# Substitutions in a nanobody against a Prevotellaceae LytTR family protein

The starting design is a nanobody (VHH) modelled against the strands and loops of a LytTR family DNA-binding domain-containing protein from Prevotellaceae. The target sequence may represent a single domain of that protein.

Target: MKQDELLDFGEDSRQSPYVARDGFFVKTDEKWEKVRYDEILWVRAFENGSVMFLTDERSLMVNHRLWRIEEMLQEHKNFVRINRSEIVNLDAVDGFEGNCYYIGKNPLYATGDYRQRMEGVFVKAKQQ

Starting design: QWQLVESGGGLVQAGGSLRLSCTASGFPVEFQLMGWYRQTAGNEREWVAFIDLRGTTKYADSVKGRFTISRDNAKNTVYLQMNSLKPEDTAVYYCATDIVTPDEETEYWGQGTPVTVSS

In silico complex, binder last:
Amino acid sequence: MKQDELLDFGEDSRQSPYVARDGFFVKTDEKWEKVRYDEILWVRAFENGSVMFLTDERSLMVNHRLWRIEEMLQEHKNFVRINRSEIVNLDAVDGFEGNCYYIGKNPLYATGDYRQRMEGVFVKAKQQ
Amino acid sequence: QWQLVESGGGLVQAGGSLRLSCTASGFPVEFQLMGWYRQTAGNEREWVAFIDLRGTTKYADSVKGRFTISRDNAKNTVYLQMNSLKPEDTAVYYCATDIVTPDEETEYWGQGTPVTVSS
Repeated sequence: MKQDELLDFGEDSRQSPYVARDGFFVKTDEKWEKVRYDEILWVRAFENGSVMFLTDERSLMVNHRLWRIEEMLQEHKNFVRINRSEIVNLDAVDGFEGNCYYIGKNPLYATGDYRQRMEGVFVKAKQQ
Repeated sequence: QWQLVESGGGLVQAGGSLRLSCTASGFPVEFQLMGWYRQTAGNEREWVAFIDLRGTTKYADSVKGRFTISRDNAKNTVYLQMNSLKPEDTAVYYCATDIVTPDEETEYWGQGTPVTVSS
């Protein structure tokens, strides 16, 4: 289902929802909050929702399962699901070795069938 | 081997306090989502409190304002300070985490520590 179909409601009281270019709204316990794509570092499943790890040392627990967050991110190719529990922003990865990808000091592992999605994903400087 | 061991439970009168500890071995708590859960007889485990690797905490509505989760990375231990205890807080308390290792994704749970709050 394309996002465009969600915005084409027809007439009168069924106005298309506004789709921000820089982010989307997520539900917390208290309210809907905007998260911007460029502030999302990684996302981890937790209980019936997810924890979004953001820039500036912020975390946001949201009432959306990981697959829903993945769906909201699908048009942004820098977001990759690396295991059953985590989506990473490739732009946030500071280093890697084997199947371990670092965002800051945090090790994140690509596992299972997701491992192949990360093979060769980064341009590397050539070695002599 | 990765383990979680809870301690600090016991019998306490209503209005009293207890501090539960959860000590991890085999992995650093500072890189994990750590949670406290509790279970009464005949019921499913319910989530109580959570701390993430950045120190952000969350609490179930039933314990907000009375319980505090914290972490001591040097001791590799997560705490649950329980104040103003009520008889309905009587349960077995567990700490737990979901962990992704290089080889597997799995849940780790402690053995549980019983808490009884008498009227």

Numbering is sequential along each chain and follows no antibody scheme. All structures and effects on binding come from computational prediction, and none is measured.

The binder's Leu33 in CDR1, with Phe50 and Leu53 in CDR2, covers a largely hydrophobic strand surface that includes target Trp42, Phe46, Val51, Phe53 and Met61. Nearby, binder Asp52 hydrogen-bonds to target Ser59, while binder Arg54 and Lys58 form salt bridges with target Glu57 and Asp29, respectively. CDR3 lies against target Asn83 and Tyr109, and its Glu105 pairs with target Arg84.

## Round 1: p.Ile99Val

Binder Ile99, in CDR3, has no persistent contact with the target, and valine shortens it by one carbon. Predicted affinity is essentially unchanged, so the starting design remains the current lead. Val99 only grazes target Arg44, and binder Glu105 loses a hydrogen bond to target Thr111. The two branched hydrophobic residues appear interchangeable here.

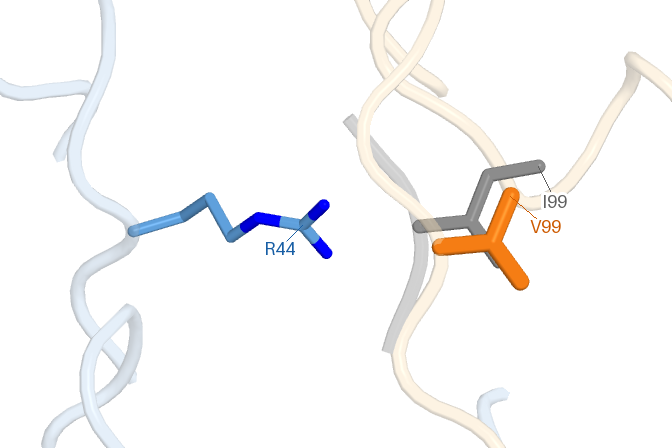
The p.Ile99Val site beside target Arg44, with the old side chain in gray, the new one in orange and the target in blue. These views use one predicted model apiece and draw its polar contacts as dashes; the text counts only contacts that most of the models share.

## Round 2: p.Leu33Phe

An aromatic ring replaces the CDR1 leucine that rests against target Arg44 and Phe46. The modelled interface deteriorates, and leucine stays. The variant cannot be placed reliably on the target, so its contacts are unknown. The ring may be too bulky for the space.

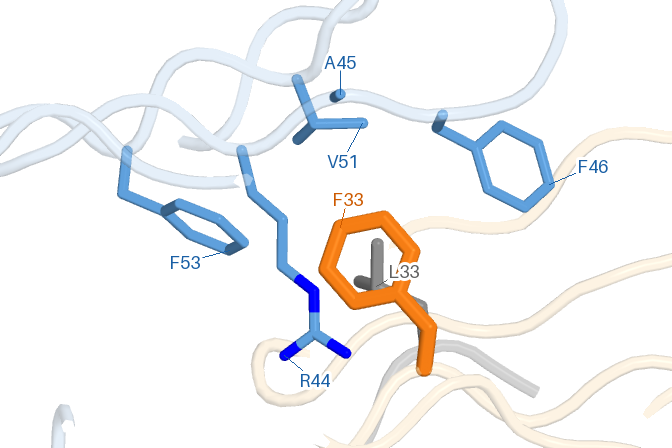
The p.Leu33Phe site with target Arg44, Phe46, Val51 and Phe53.

## Round 3: p.Val100Ile

In CDR3, Val100 touches target Asn83 and Tyr109, and isoleucine adds one carbon. Predicted affinity increases, making this variant the current lead. Ile100 keeps the contact with target Asn83 and trades Tyr109 for the strand residue Glu86. The longer side chain probably fills the local space better, and the gain comes even though binder Glu105 loses its hydrogen bond to target Thr111.

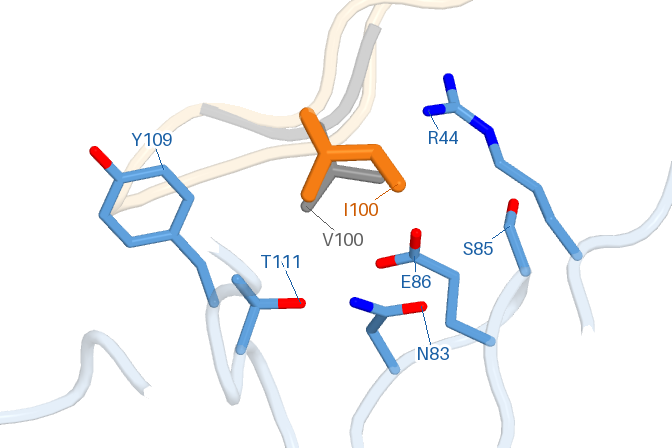
The p.Val100Ile site with target Asn83, Glu86 and Tyr109.

## Round 4: p.Asp52Trp

Tryptophan replaces Asp52 of CDR2, which in the current lead hydrogen-bonds to target Ser59 and lies against Val51, Phe53 and Met61. The substitution is predicted to destabilize the complex severely and is dropped. No dependable binding arrangement emerges. Although the neighbours are hydrophobic, an indole probably cannot fit among them or reproduce the bond to the serine.

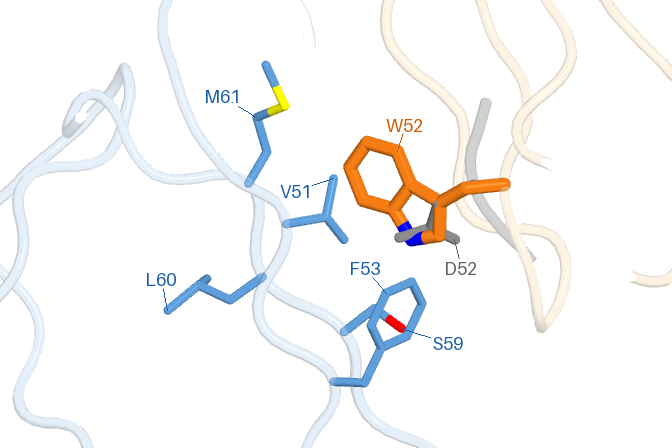
The p.Asp52Trp site with target Val51, Phe53, Ser59 and Met61.

## Round 5: p.Leu33Tyr

Binder Leu33, now touching target Arg44, Phe46 and Val51, becomes tyrosine. Predicted affinity decreases sharply, and the current lead stands. As with phenylalanine, the binder's placement is uncertain. Both results suggest that this part of the sheet accommodates a compact aliphatic group better than a rigid ring.

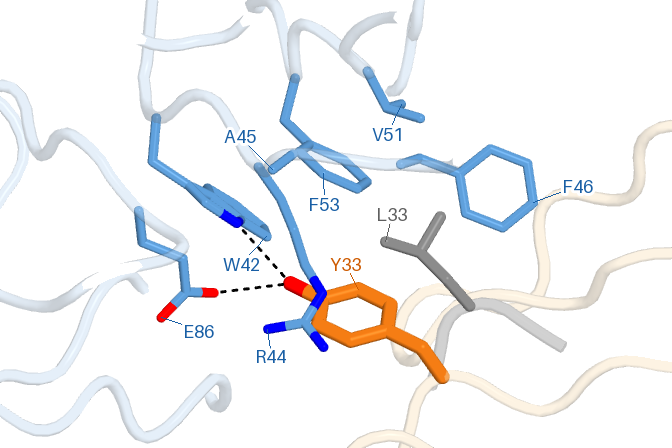
The p.Leu33Tyr site with target Trp42, Arg44, Phe46 and Val51.

## Round 6: p.Ile99Gln

Polar glutamine replaces binder Ile99, which still has no steady partner on the target. This is expected to hurt binding greatly, so isoleucine is retained. The variant has no trustworthy pose, and direct contacts do not explain the loss. Since valine is tolerated, a branched hydrophobic residue may support the shape of CDR3.

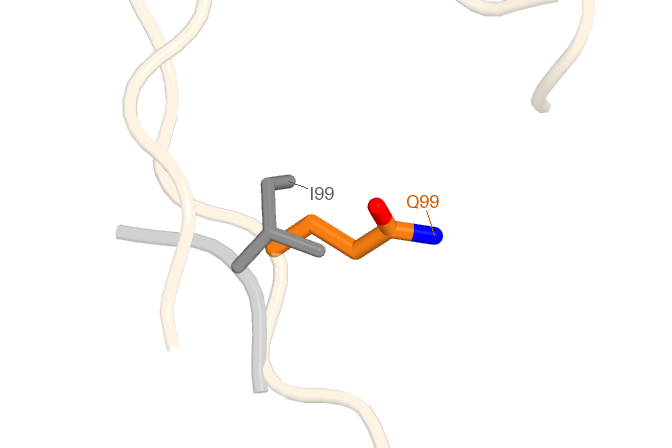
The p.Ile99Gln site, with no target residue near enough to be drawn.

## Round 7: p.Arg54Phe

Phenylalanine replaces Arg54 in CDR2. The arginine forms a salt bridge with target Glu57, hydrogen-bonds to the backbone of target Leu54 and Arg58, and touches Phe53 and Ser59. The modelled interface improves, and the current lead now carries Phe54 alongside Ile100.

The new ring lies against target Trp42, Phe53, Glu57 and Arg58, while framework Tyr37 loses its packing against target Glu47. Aromatic packing plausibly outweighs the lost polar bonds, which at a protein surface must compete with water.

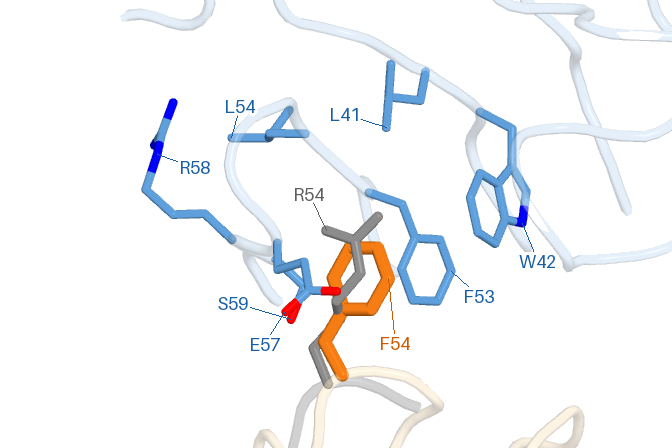
The p.Arg54Phe site with target Trp42, Phe53, Glu57 and Arg58.

## Round 8: p.Asp52Thr

Binder Asp52, bonded to target Ser59 and touching Phe53 and Met61, becomes a neutral, branched threonine. Predicted affinity decreases, and aspartate stays. Thr52 still hydrogen-bonds to target Ser59 but no longer reaches Phe53 or Met61. Added contacts at binder Leu33 and Tyr37 do not compensate. Taken with the tryptophan result, this suggests that aspartate's shape or charge matters beyond the hydrogen bond.

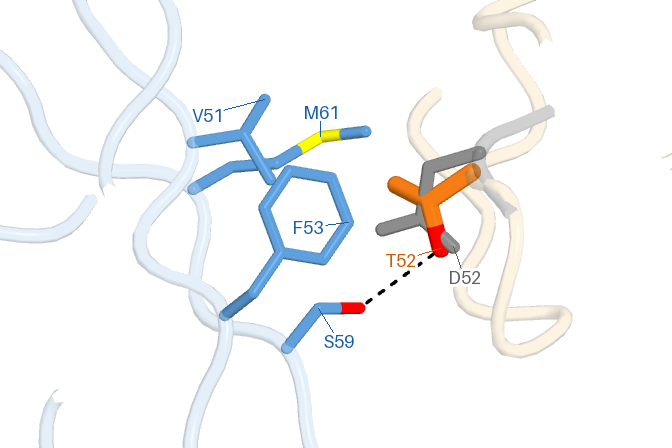
The p.Asp52Thr site with target Phe53, Ser59 and Met61.

## Round 9: p.Phe31Asn

Phe31 of CDR1 leans on target Lys105 and Pro107, and asparagine puts a small amide in its place. The modelled interface is about as good as before, and the current lead keeps phenylalanine. Asn31 makes no lasting contact, and binder Glu30 loses its salt bridge to target Lys105. Gains elsewhere may offset this: binder Leu33, Tyr37 and Ile100 pick up packing against target Phe46, Glu47 and Tyr109, respectively.

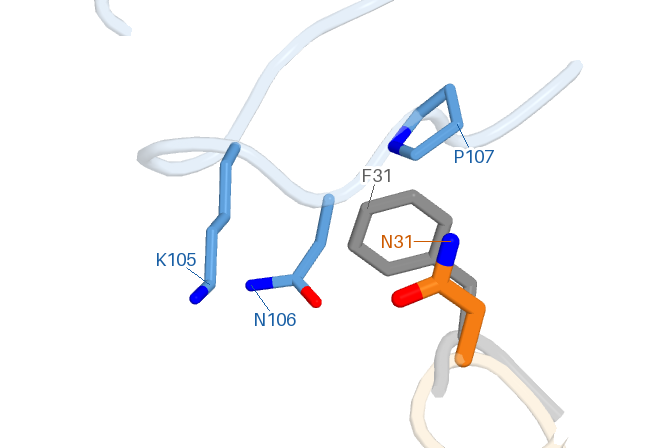
The p.Phe31Asn site with target Lys105, Asn106 and Pro107.

## Round 10: p.Phe50Arg

Arginine replaces the CDR2 phenylalanine that covers target Phe46, Val51 and Met61. A large decrease in predicted affinity follows, and the substitution is set aside. The complex cannot be modelled with confidence. A likely cause is that a charged group, costly to strip of water, takes the place of a ring well matched to this nonpolar patch.

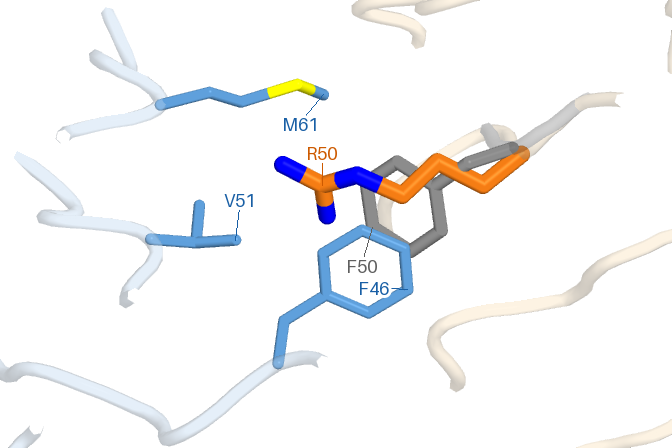
The p.Phe50Arg variant laid onto the earlier design's pose, with target Phe46, Val51 and Met61.

## Round 11: p.Phe54Thr

Binder Phe54, in contact with target Trp42, Phe53, Glu57 and Arg58, becomes threonine. The substitution is expected to hurt binding and is not kept. Thr54 gains a hydrogen bond to target Ser59 and still touches Phe53 and Glu57, but loses Trp42 and Arg58. The salt bridge from binder Glu30 to target Lys105 also disappears. Again, a polar bond seems to be worth less here than the phenyl ring's packing.

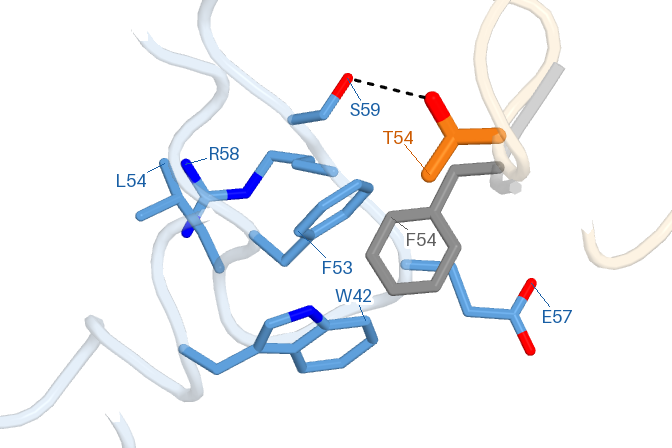
The p.Phe54Thr site with target Trp42, Phe53, Glu57 and Ser59.

## Round 12: p.Leu53Pro

Proline replaces Leu53 of CDR2, which sits against target Trp42 and Phe53. The substitution is predicted to stabilize the complex, and it joins Phe54 and Ile100 in the current lead.

Pro53 itself touches only target Phe53. Elsewhere, binder Phe31 gains contact with target Asn106, and binder Leu33 with target Phe46 and Val51, while binder Pro102 loses a backbone hydrogen bond to target Asn99. Proline restricts the backbone, so it may hold CDR2 in a shape that lets neighbouring CDR1 settle more closely.

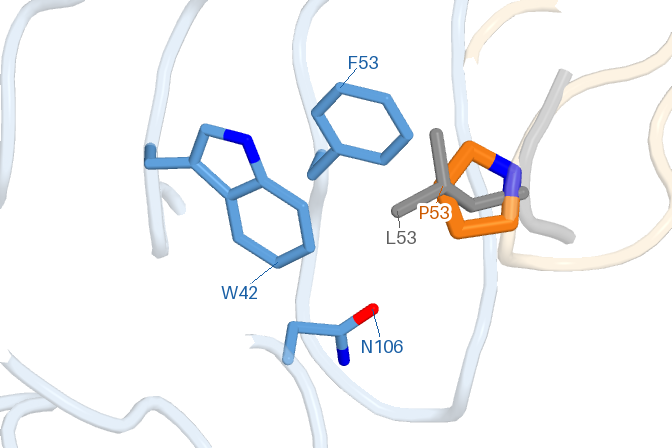
The p.Leu53Pro site with target Trp42, Phe53 and Asn106.

## Round 13: p.Phe31Asn

Asparagine again replaces binder Phe31, whose ring now spans target Lys105, Asn106 and Pro107. Predicted affinity decreases, so phenylalanine remains. Asn31 touches only target Pro107, and binder Pro102 loses a backbone hydrogen bond to target Arg115. The ring appears to contribute more once Pro53 is present, which shows how a substitution can be neutral in one background and costly in another.

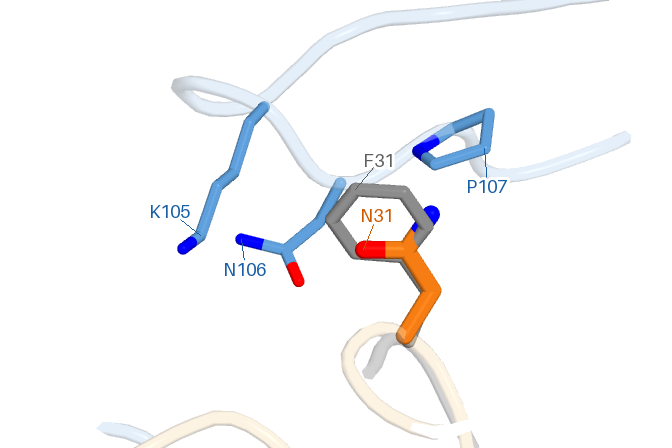
The p.Phe31Asn site with target Lys105, Asn106 and Pro107.

## Round 14: p.Leu33Tyr

Tyrosine is tried at binder position 33 in the Pro53 background, where leucine contacts target Arg44, Phe46 and Val51. The modelled interface deteriorates greatly, and leucine is kept. Tyr33 hydrogen-bonds to target Trp42 and touches Arg44 and Phe53, but leaves Phe46 and Val51. Binder Phe31 also loses target Asn106. The new bond apparently cannot make up for leucine's hydrophobic fit, consistent with the earlier aromatic variants here.

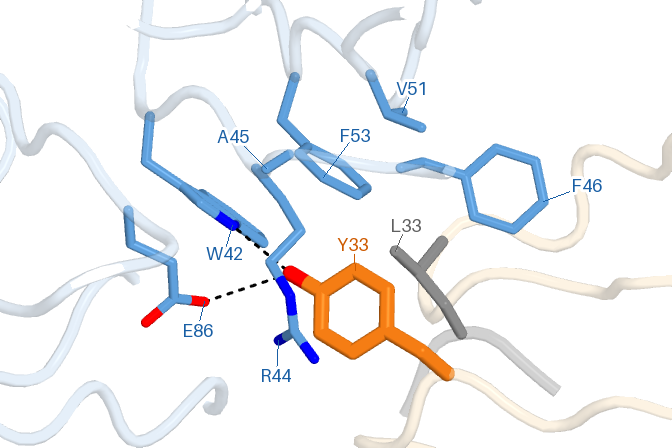
The p.Leu33Tyr site with target Trp42, Arg44, Phe46, Val51 and Phe53.

## Round 15: p.Pro53Gln

Binder Pro53, which touches target Phe53, becomes glutamine. This is predicted to destabilize the complex, and proline stays. Gln53 keeps the same partner, but binder Phe31 loses target Asn106 and binder Pro102 regains its bond to target Asn99, both as with leucine. That pattern supports the inference that proline acts through loop shape.

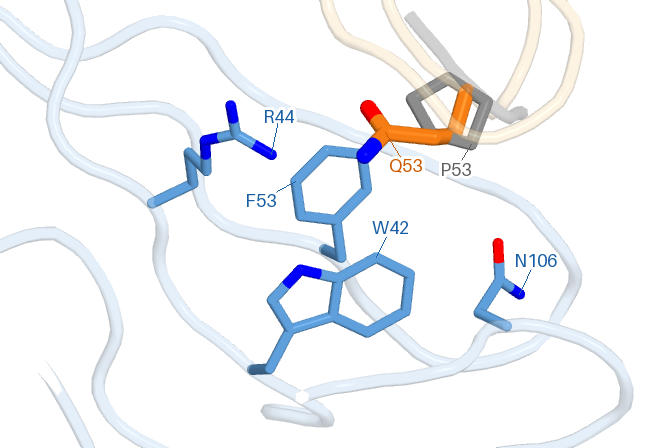
The p.Pro53Gln site with target Trp42, Phe53 and Asn106.

## Round 16: p.Phe54Trp

Tryptophan enlarges the ring at binder position 54, where phenylalanine meets target Trp42, Phe53, Glu57 and Arg58. Predicted affinity decreases, leaving the current lead unchanged. Trp54 touches the same residues, so local contacts do not explain the result. Binder Glu105 loses its salt bridge to target Arg84 and gains a hydrogen bond to Thr111, hinting that the larger ring may shift how the binder sits.

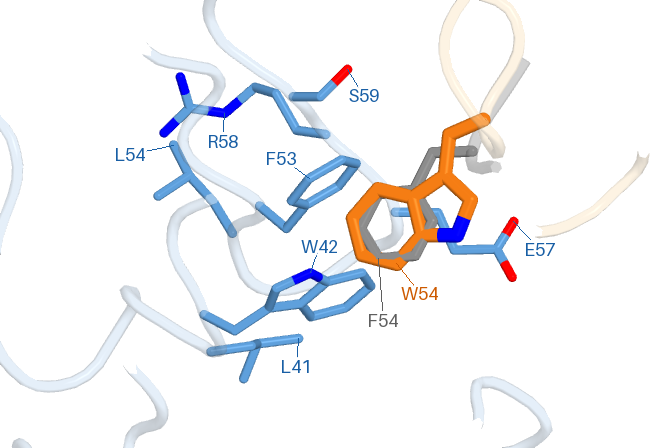
The p.Phe54Trp site with target Trp42, Phe53, Glu57 and Arg58.

## The p.Leu53Pro/p.Arg54Phe/p.Val100Ile design

The best design overall is the one from round 12, carrying p.Leu53Pro/p.Arg54Phe/p.Val100Ile. Its predicted affinity is far higher than that of the starting design, and its interface is modelled with confidence.

Final design: QWQLVESGGGLVQAGGSLRLSCTASGFPVEFQLMGWYRQTAGNEREWVAFIDPFGTTKYADSVKGRFTISRDNAKNTVYLQMNSLKPEDTAVYYCATDIITPDEETEYWGQGTPVTVSS

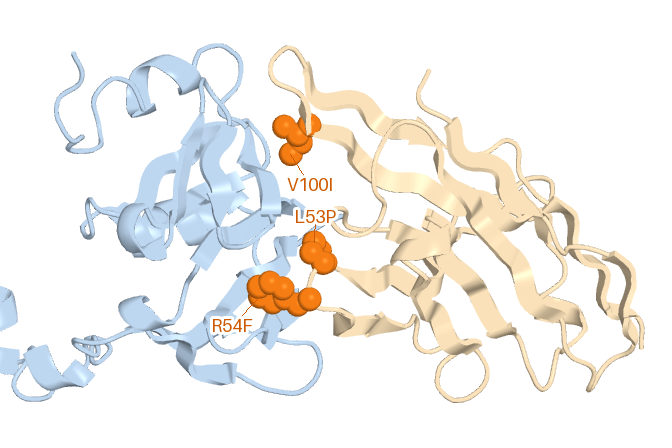
The whole final complex, with the target in pale blue, the binder in pale orange and the side chains of p.Leu53Pro/p.Arg54Phe/p.Val100Ile as orange spheres.

## What this target wants from a binder

The predictions favor closely sized hydrophobic side chains over the target's strands: leucine at binder position 33 against target Arg44, Phe46 and Val51, phenylalanine at 50 over target Phe46, Val51 and Met61, and phenylalanine at 54 beside target Trp42 and Phe53. Within CDR2, they also favor aspartate at 52, bonded to target Ser59, and proline at 53. With that proline present, binder Phe31 is preferred against target Lys105 to Pro107.

In CDR3, the predictions favor isoleucine at 100 and either isoleucine or valine at 99. Polar links complete the modelled interface, including those from binder Tyr37, Lys58 and Glu105 to target Glu47, Asp29 and Arg84, respectively, although no substitution tests them directly.

The predictions weigh most heavily against tyrosine at binder position 33, arginine at 50, tryptophan at 52 and glutamine at 99. They also disfavor phenylalanine at 33, threonine at 52, glutamine at 53, and threonine or tryptophan at 54. On this surface, extra bulk or a new hydrogen bond is not expected to help if it disturbs packing that already fits.